Substitutions in an antibody Fv against a t-SNARE coiled-coil homology domain-containing protein

Target, a t-SNARE coiled-coil homology domain-containing protein from Burkholderiaceae (possibly one domain of it): MGTAIADQDEQIDKIAHDTGAPADLVRVQYQETMRALSADASVHDYLSLFVTRRVLAAFRPRRAPQR

Starting Fv, numbered sequentially along each chain: VH: EVQLVESGGGLVQPGGSLRLSCAASGFTFSSSVMNWVRQAPGKGLEWVGEIEGSKDGYTTHYAESVKGRFTISRDDSKNSLYLQMNSLKTEDTAVYYCARWILPRPSRRRRGENKSPWGQGTTVTVSS VL: DIVMTQTPLSLSVTPGQPASISCKSSQGLLLADGKIMLNWVLQKPGQSPQRLIYEASNRASGVPDRFSGSGSGTDFTLKISRVEAEDVGVYYCMQSYLPPTFGQGTKLEIK

Structure prediction before any mutation:
């Protein structure tokens, strides 16, 4: 009960909901970012975290001061 | 073995600026997500901001209370983390810590890196 | 932001007795690889904070086995099986799933 495994689809849906982005676009970006980072042994222990954060950045425009 | 040492704190008037430094040793600094956390006198811990490692694009994130006023940077060649604080307010008075808490899982090859040290802190006092 | 809510905020315990601290997050902290990005931090009087628990249930290096973390979803617990005098301080839960946020802290005192 202290540890659970979630699949990538649940994370993709959460990112899509949080950013308002279409889930199929988020999926493509998520899978591409996962492939790009998989070969880097230095981040393997937290691969899912870094993939999630990069995908959020790709679909959540950085806010410039507005209004 | 893992060490973080903050410096640069002091007394400053409202509206002033300070630059804090954090010297790191004993772990792979360039791949680490580094954080600033503060604690106002008699209060709890408050996250200030983070900067991701080189392979994550050095992306920064900030608490809403400091956005636009504080800037986090790092120099991986000097194993150093920085916090530039501008437009300081009395509510910015706190002890400021640098910290790393996203760590590899324990293994024989990474024993020292399994610690999550915080520095000793550096005190910033913003007072008229 | 993810709000972290701790209970109780203060706890007075006779040495040798157990202690339990609850932490609730405003959303789940589970990643696709199964990591739960929930941490426990202790700040002893006059000292810098130190990490006790990471990924909800893993003890940091050098942390005694009388400390244990558990929980899933949004509900997490830190337990101390037998409180010792050196355990006094303020305990914080902290999420590292998104930009980190801390609970309010639970002050543990010896009765």
């Amino acid at each position: 009960m202290g540890t659970a495994i979630a699949d990538q689809d649940e994370q993709i849906d959460k990112i899509a909901h949080d950013t308002g982005a279409p889930a199929d676009l988020v999926r493509v970006q998520y899978q591409e970012t996962m492939r790009a980072l998989s070969a880097d042994a230095s981040v393997h222990d937290y691969l899912s975290l870094f993939v999630t954060r990069r995908v959020l950045a790709a679909f959540r425009p950085r806010r410039a001061p507005q209004r | 073995e893992v060490q973080l040492v903050e410096s640069g704190g002091g007394l400053v008037q409202p509206g002033g600026s300070l630059r804090l430094s954090c010297a790191a040793s004993g772990f792979t600094f360039s791949s680490s997500v580094m954080n600033w956390v503060r604690q106002a006198p008699g209060k709890g811990l408050e996250w200030v901001g983070e900067i991701e490692g080189s392979k994550d694009g050095y992306t920064t994130h900030y608490a809403e209370s400091v956005k636009g006023r504080f800037t986090i940077s790092r120099d991986d060649s000097k194993n150093s983390l920085y916090l530039q604080m501008n437009s300081l307010k009395t509510e910015d008075t706190a002890v400021y810590y640098c910290a790393r808490w996203i760590l590899p899982r324990p293994s024989r090859r990474r024993r020292g890196e399994n610690k999550s040290p915080w520095g000793q802190g550096t005190t910033v006092t913003v007072s008229s | 932001d993810i709000v972290m809510t701790q209970t109780p905020l203060s706890l007075s315990v006779t040495p040798g007795q157990p202690a339990s601290i609850s932490c609730k997050s405003s959303q789940g902290l589970l990643l696709a690889d199964g990591k739960i990005m929930l941490n426990w931090v202790l700040q002893k009087p006059g000292q810098s904070p130190q990490r006790l628990i990471y990924e909800a249930s893993n003890r940091a290096s050098g942390v005694p086995d009388r400390f244990s973390g558990s929980g899933s979803g949004t509900d997490f617990t830190l337990k101390i099986s037998r409180v010792e005098a050196e355990d006094v301080g303020v305990y914080y839960c902290m999420q590292s799933y998104l930009p980190p946020t801390f609970g309010q802290g639970t002050k543990l005192e010896i009765k």

Every structure here, and every gain, loss or tie, was computed rather than measured.

1. Heavy-chain Asp56→Trp/light-chain Tyr97→Glu. In CDR-H2, Asp56 had formed a salt bridge with target Arg54, while in CDR-L3, Tyr97 had hydrogen-bonded to target Gln11 and rested against Lys14. The mutant was predicted to perform on par with the starting Fv, which remained the working design. It could not be placed reliably on the target, so contacts did not explain the tie, and the two substitutions could not be judged separately.

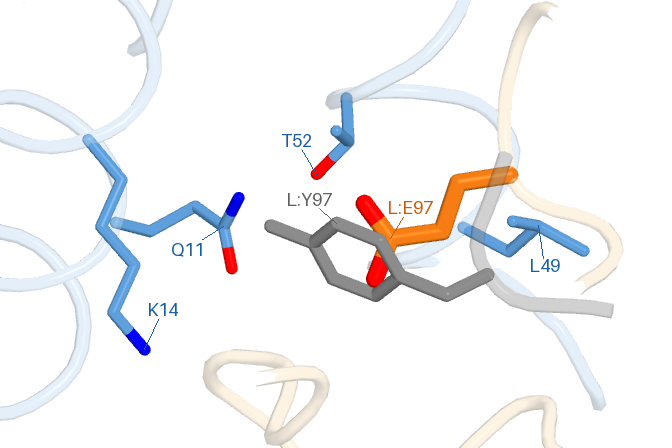
Light-chain Tyr97→Glu, with the old side chain in gray, the new one in orange, and target Gln11, Lys14, Leu49 and Thr52 in blue. Here and below, any dashes link polar atoms that lie close in one sampled model; the text counts only contacts that most of the models share.

2. Heavy-chain Glu50→Tyr. This CDR-H2 glutamate had made a salt bridge with target Arg53. In the model, the substitution appeared to leave the Fv worse at binding, and it was dropped. No dependable structure emerged, but a neutral, bulky ring was probably a poor replacement for a carboxylate paired with arginine.

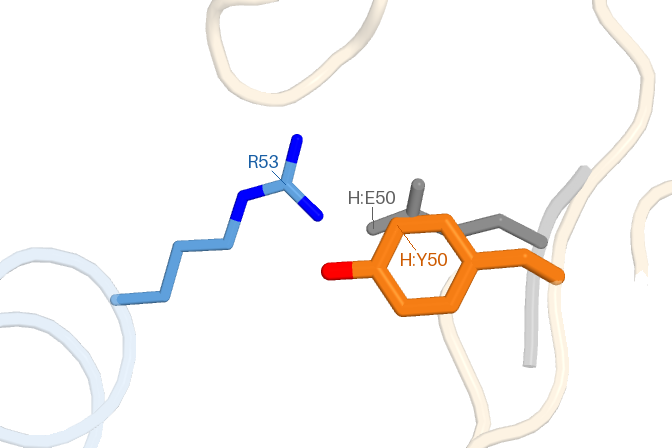
Heavy-chain Glu50→Tyr, overlaid on the earlier design's pose, with target Arg53.

3. Light-chain Lys35→Glu. The CDR-L1 lysine had hydrogen-bonded to the backbone of target Asp45 and lain against Tyr46. If tested, the mutant was expected to come out behind the working design, and it was not kept. Its placement was uncertain. Glutamate presumably could not donate the same hydrogen bond, and it may have brought negative charge too near target Asp45.

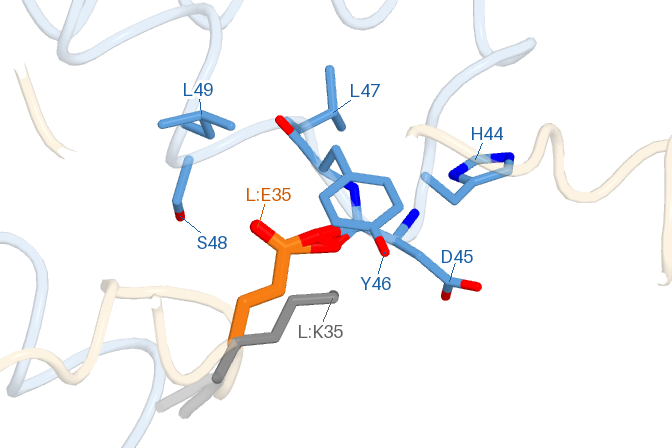
Light-chain Lys35→Glu with the target stretch from His44 to Leu49.

4. Light-chain Leu31→Phe. This CDR-L1 leucine had made hydrophobic contact with target Leu49. Against the target, the mutant performed worse in the prediction than the working design, so leucine stayed. The model gave no trustworthy view of the new contacts. Since both residues are nonpolar, the likelier problem was the size or shape of the rigid ring.

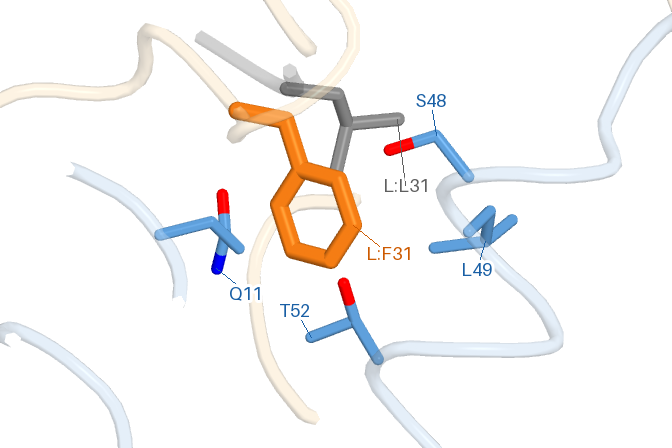
Light-chain Leu31→Phe, overlaid on the earlier design's pose, with target Gln11, Ser48, Leu49 and Thr52.

5. Heavy-chain Arg105→Lys. The CDR-H3 arginine had only grazed target Asp45. As modelled, the substitution left the Fv better at binding, and it entered the working design. Lys105 made a backbone hydrogen bond with target Asp45. Meanwhile, light-chain Ala32 lost its backbone hydrogen bond to target Ser48, and light-chain Glu55 no longer packed against target Tyr46. The slimmer lysine may have let the loop settle closer while preserving a positive charge near the aspartate.

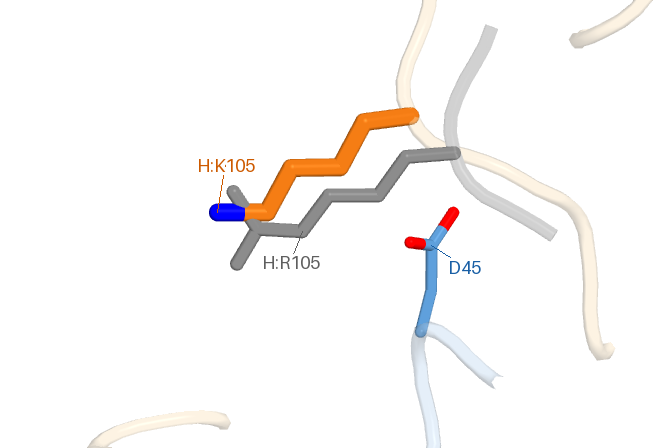
Heavy-chain Arg105→Lys with target Asp45.

6. Light-chain Gly28→Glu/Ser96→Glu. Gly28 in CDR-L1 had brushed target Lys14, and Ser96 in CDR-L3 had made a backbone hydrogen bond with target Arg53. The mutant was expected to finish far behind the working design in a test, and it was set aside. No bound arrangement was clear. Lost glycine flexibility or crowding by either charged side chain could have contributed, but neither substitution could be singled out.

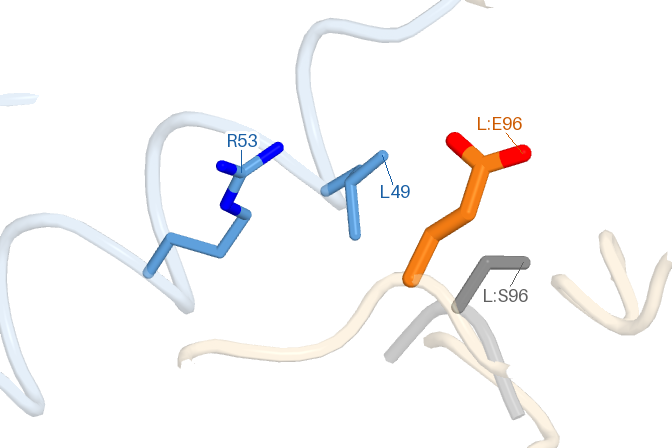
Light-chain Ser96→Glu with target Leu49 and Arg53.

7. Light-chain Ser96→Thr. The serine's contact had been its backbone hydrogen bond with target Arg53. The mutant's computed performance was on par with that of the working design, which kept serine. Thr96 made the same bond, suggesting that an extra methyl group fitted without disturbing the main chain or adding anything useful.

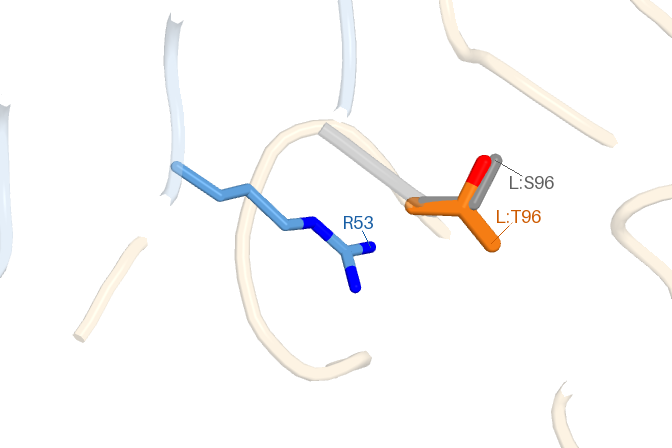
Light-chain Ser96→Thr with target Arg53.

8. Light-chain Leu98→Asp. This CDR-L3 leucine had touched target Leu56 and made a backbone hydrogen bond with Arg53. In the model, aspartate appeared to make the Fv better at binding, and it was carried forward alongside heavy-chain Lys105. Asp98 formed a salt bridge with target Arg60 in place of the old contacts, and light-chain Ala32 lost contact with target Gln8. On this arginine-rich helix, a complementary charge seemed worth more than the leucine's packing.

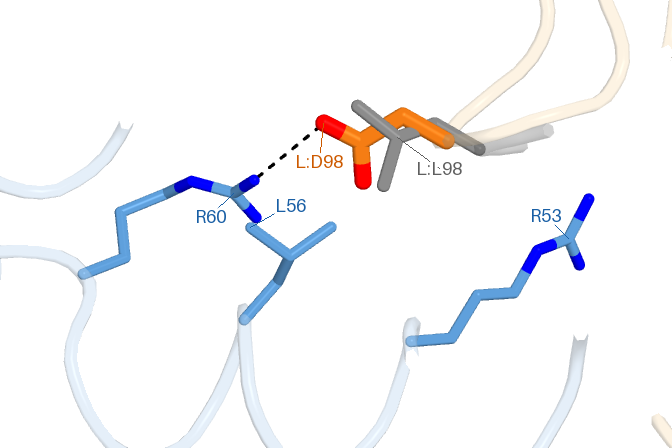
Light-chain Leu98→Asp with target Arg53, Leu56 and Arg60.

9. Heavy-chain Ile102→Leu. The CDR-H3 isoleucine had sat against target Tyr46 and Leu49. If tested, the mutant was predicted to come out level with the working design, which stayed unchanged. Leu102 kept both contacts and also reached target Phe50. Further packing appeared between heavy-chain Asp56 and target Phe50, light-chain Ala32 and target Gln8, and light-chain Asp98 and target Leu56. The added contacts did not account for the tie; the hydrophobic patch apparently accepted either isomer.

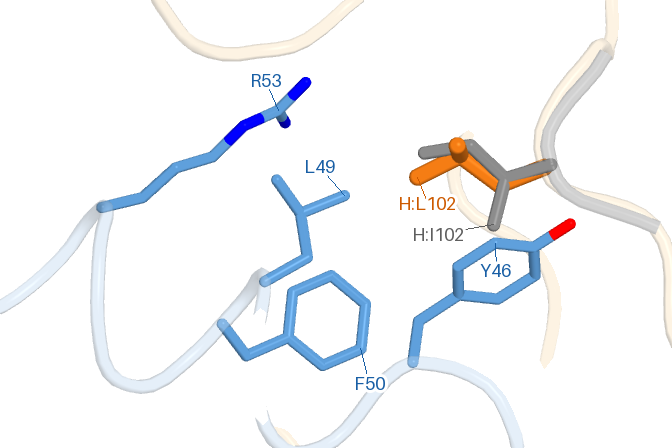
Heavy-chain Ile102→Leu with target Tyr46, Leu49, Phe50 and Arg53.

10. Light-chain Asp33→Asn. The CDR-L1 aspartate had rested against target Ser48. The mutant was predicted to perform far worse than the working design and was discarded. Yet Asn33 still touched target Ser48 and added a hydrogen bond to the backbone of Asp45. Heavy-chain Asp56 also met target Phe50, and light-chain Ala32 regained its backbone hydrogen bond to target Ser48. These contacts did not explain the drop. Because asparagine nearly matches aspartate in shape, the negative charge may have mattered, perhaps to the loop's conformation.

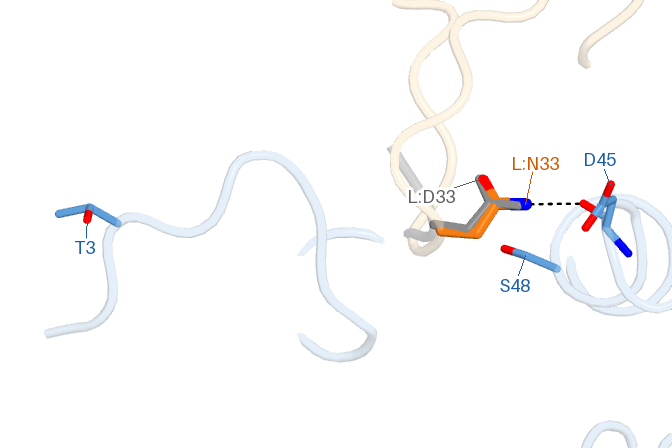
Light-chain Asp33→Asn with target Thr3, Asp45 and Ser48.

11. Heavy-chain Arg108→Tyr/light-chain Leu31→Gln. Arg108 in CDR-H3 had made no consistent contact with the target, whereas Leu31 had nestled among target Ser48, Leu49 and Thr52. In the model, the pair left the Fv far worse at binding, and neither substitution was retained. The complex was poorly defined. A polar amide in the leucine's packing site was a plausible cause, given that position's sensitivity in mutant 4, although the heavy-chain substitution could have contributed.

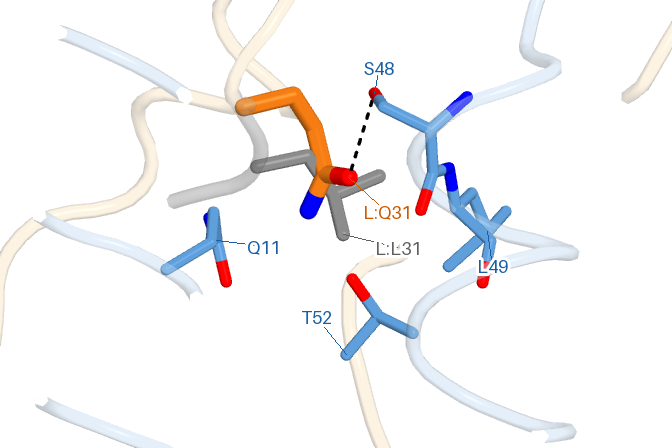
Light-chain Leu31→Gln with target Gln11, Ser48, Leu49 and Thr52.

12. Light-chain Tyr97→Gly. The tyrosine had hydrogen-bonded to target Gln11, lain across Lys14 and Thr52, and made a backbone hydrogen bond with Arg53. In a test, the mutant was expected to fall far behind the working design, so tyrosine stayed. The model settled on no reliable placement. Glycine removed a side chain spanning two helical segments of the target and probably loosened CDR-L3. Since mutant 1 had tied with glutamate here, albeit beside another substitution, the ring itself was not shown to be essential.

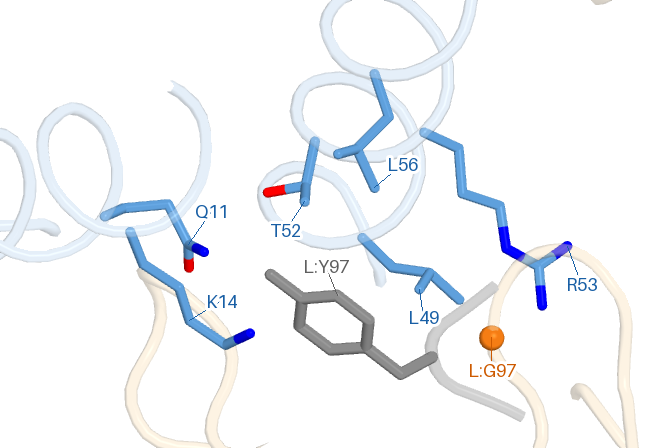
Light-chain Tyr97→Gly, overlaid on the earlier design's pose, with target Gln11, Lys14, Thr52 and Arg53.

13. Heavy-chain Ile102→Leu/light-chain Pro99→Phe. Ile102 had contacted target Tyr46 and Leu49, while Pro99 in CDR-L3 had lacked a regular partner on the target. The mutant was computed to perform better than the working design, and both substitutions were adopted. Leu102 again extended its packing to target Phe50, and Phe99 lay against target Arg60. Light-chain Gln27 shifted its hydrogen bond from target Lys14 to Asp18, light-chain Asp98 reached target Leu56, and light-chain Glu55 lost its hydrogen bond to target Tyr46. Because Leu102 alone had tied in mutant 9, the gain likely depended on Phe99, by itself or together with the leucine. An aromatic face can suit arginine through packing and cation–π attraction.

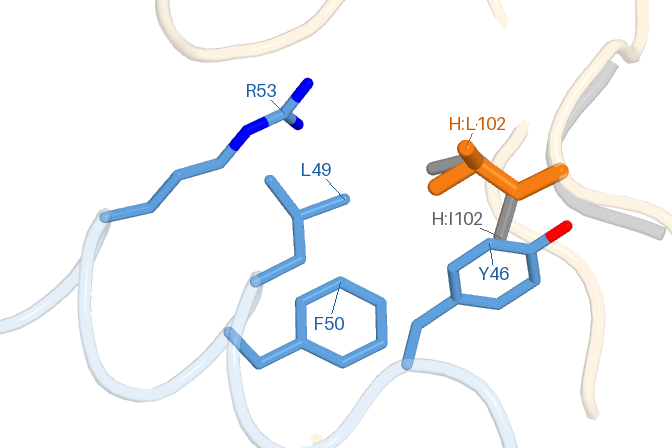
Heavy-chain Ile102→Leu beside target Tyr46, Leu49, Phe50 and Arg53.

14. Light-chain Asp33→Asn/Ser96→Asn. Asp33 had touched target Ser48, and Ser96 had held its backbone hydrogen bond with target Arg53. As modelled, the pair left the Fv far worse at binding, and the working design stood. New contacts could not be assigned with confidence. Asn33 alone had caused a large drop in mutant 10 and may have sufficed here, leaving the effect of Asn96 unknown.

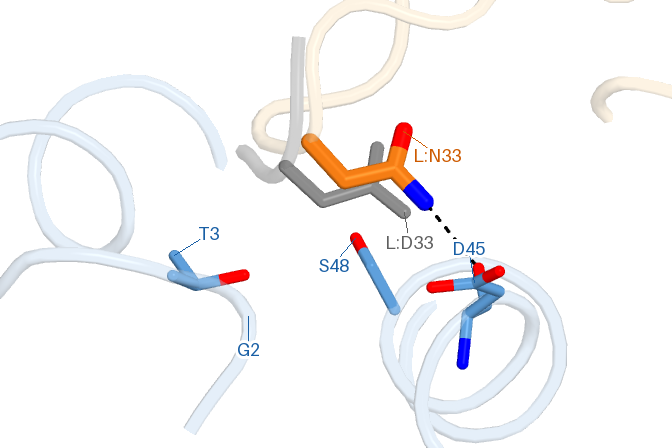
Light-chain Asp33→Asn with target Gly2, Thr3, Asp45 and Ser48.

15. Light-chain Asp98→Trp. The aspartate had combined a salt bridge to target Arg60 with packing against Leu56 and a backbone hydrogen bond to Arg53. If tested, the mutant was expected to trail the working design, so aspartate was kept. Trp98 preserved the backbone bond and covered target Arg53, Leu56 and Ala57, but the salt bridge disappeared and light-chain Phe99 lost contact with target Arg60. Broader packing apparently did not compensate for releasing that arginine.

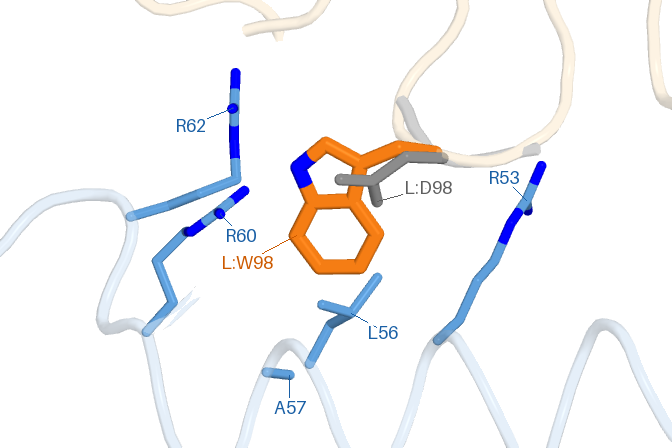
Light-chain Asp98→Trp with target Arg53, Leu56, Ala57, Arg60 and Arg62.

16. Light-chain Ser96→Glu/Asp98→Tyr. Both old residues had made backbone hydrogen bonds with target Arg53, and Asp98 had also touched target Leu56 and paired with Arg60. The mutant was predicted to perform worse than the working design and was not carried forward. Both backbone bonds survived, and Tyr98 leaned on target Arg53 and Leu56, but neither it nor light-chain Phe99 engaged target Arg60. The resemblance to mutant 15 pointed to the lost aspartate, although a cost from Glu96 could not be excluded.

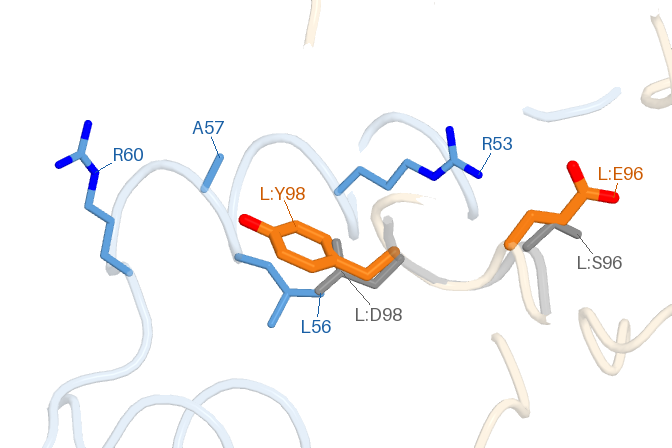
Light-chain Ser96→Glu/Asp98→Tyr with target Arg53, Leu56, Ala57 and Arg60.

17. Light-chain Asp33→Tyr. The aspartate had sat against target Ser48. In the model, tyrosine appeared to leave the Fv far worse at binding, and it was rejected. No convincing bound structure was obtained. The ring may have crowded the site, but since the much smaller asparagine had also fared badly, loss of the carboxylate was the simpler shared explanation.

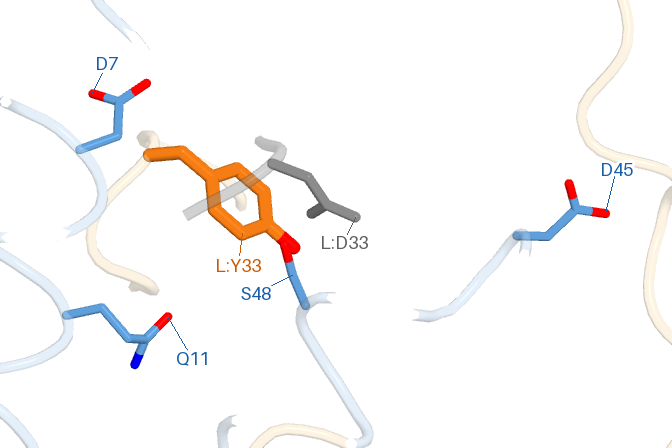
Light-chain Asp33→Tyr, overlaid on the earlier design's pose, with target Asp7, Gln11, Asp45 and Ser48.

The best design overall was mutant 13, carrying heavy-chain Ile102→Leu/Arg105→Lys and light-chain Leu98→Asp/Pro99→Phe. It was predicted to be far better than the starting Fv, and its interface was modelled with moderate confidence.

Final sequence: VH: EVQLVESGGGLVQPGGSLRLSCAASGFTFSSSVMNWVRQAPGKGLEWVGEIEGSKDGYTTHYAESVKGRFTISRDDSKNSLYLQMNSLKTEDTAVYYCARWLLPKPSRRRRGENKSPWGQGTTVTVSS VL: DIVMTQTPLSLSVTPGQPASISCKSSQGLLLADGKIMLNWVLQKPGQSPQRLIYEASNRASGVPDRFSGSGSGTDFTLKISRVEAEDVGVYYCMQSYDFPTFGQGTKLEIK

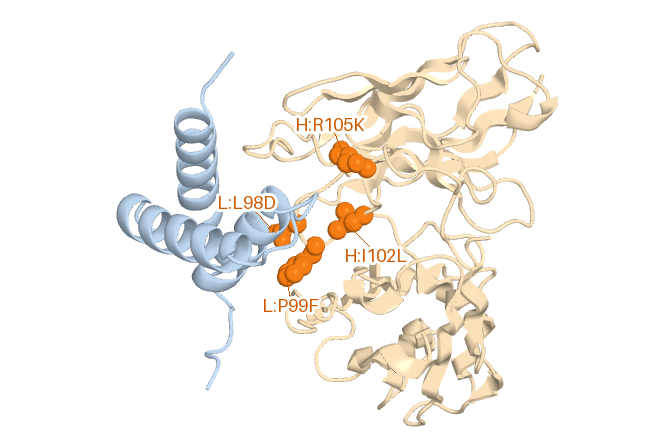
The whole final complex, with the target in pale blue, the Fv in pale orange and the side chains that differ from the start as orange spheres.

The predictions favored a binder that met the target's helical arginines with acidic side chains: heavy-chain Glu50 for target Arg53, heavy-chain Glu52 and Asp56 for target Arg54, and light-chain Asp98 for target Arg60, supported by the aromatic light-chain Phe99. On the hydrophobic patch of target Tyr46, Leu49 and Phe50, they favored nonpolar residues of moderate size, namely light-chain Leu31 and either leucine or isoleucine at heavy-chain 102. Heavy-chain Val33 and light-chain Met37 also covered this patch but were never varied.

Near target Asp45 and Tyr46, the predictions preferred lysine at heavy-chain 105 and light-chain 35. Light-chain Tyr97 linked target Gln11 and Lys14 with Thr52, serine or threonine served at light-chain 96, and light-chain Asp33 mattered more than its modest contact suggested. The changes to avoid, by these estimates, were removing the acid at heavy-chain 50 or light-chain 33 or 98, reversing the charge at light-chain 35, placing glycine at light-chain 97, and giving light-chain 31 a bulky ring or, less certainly, a polar side chain.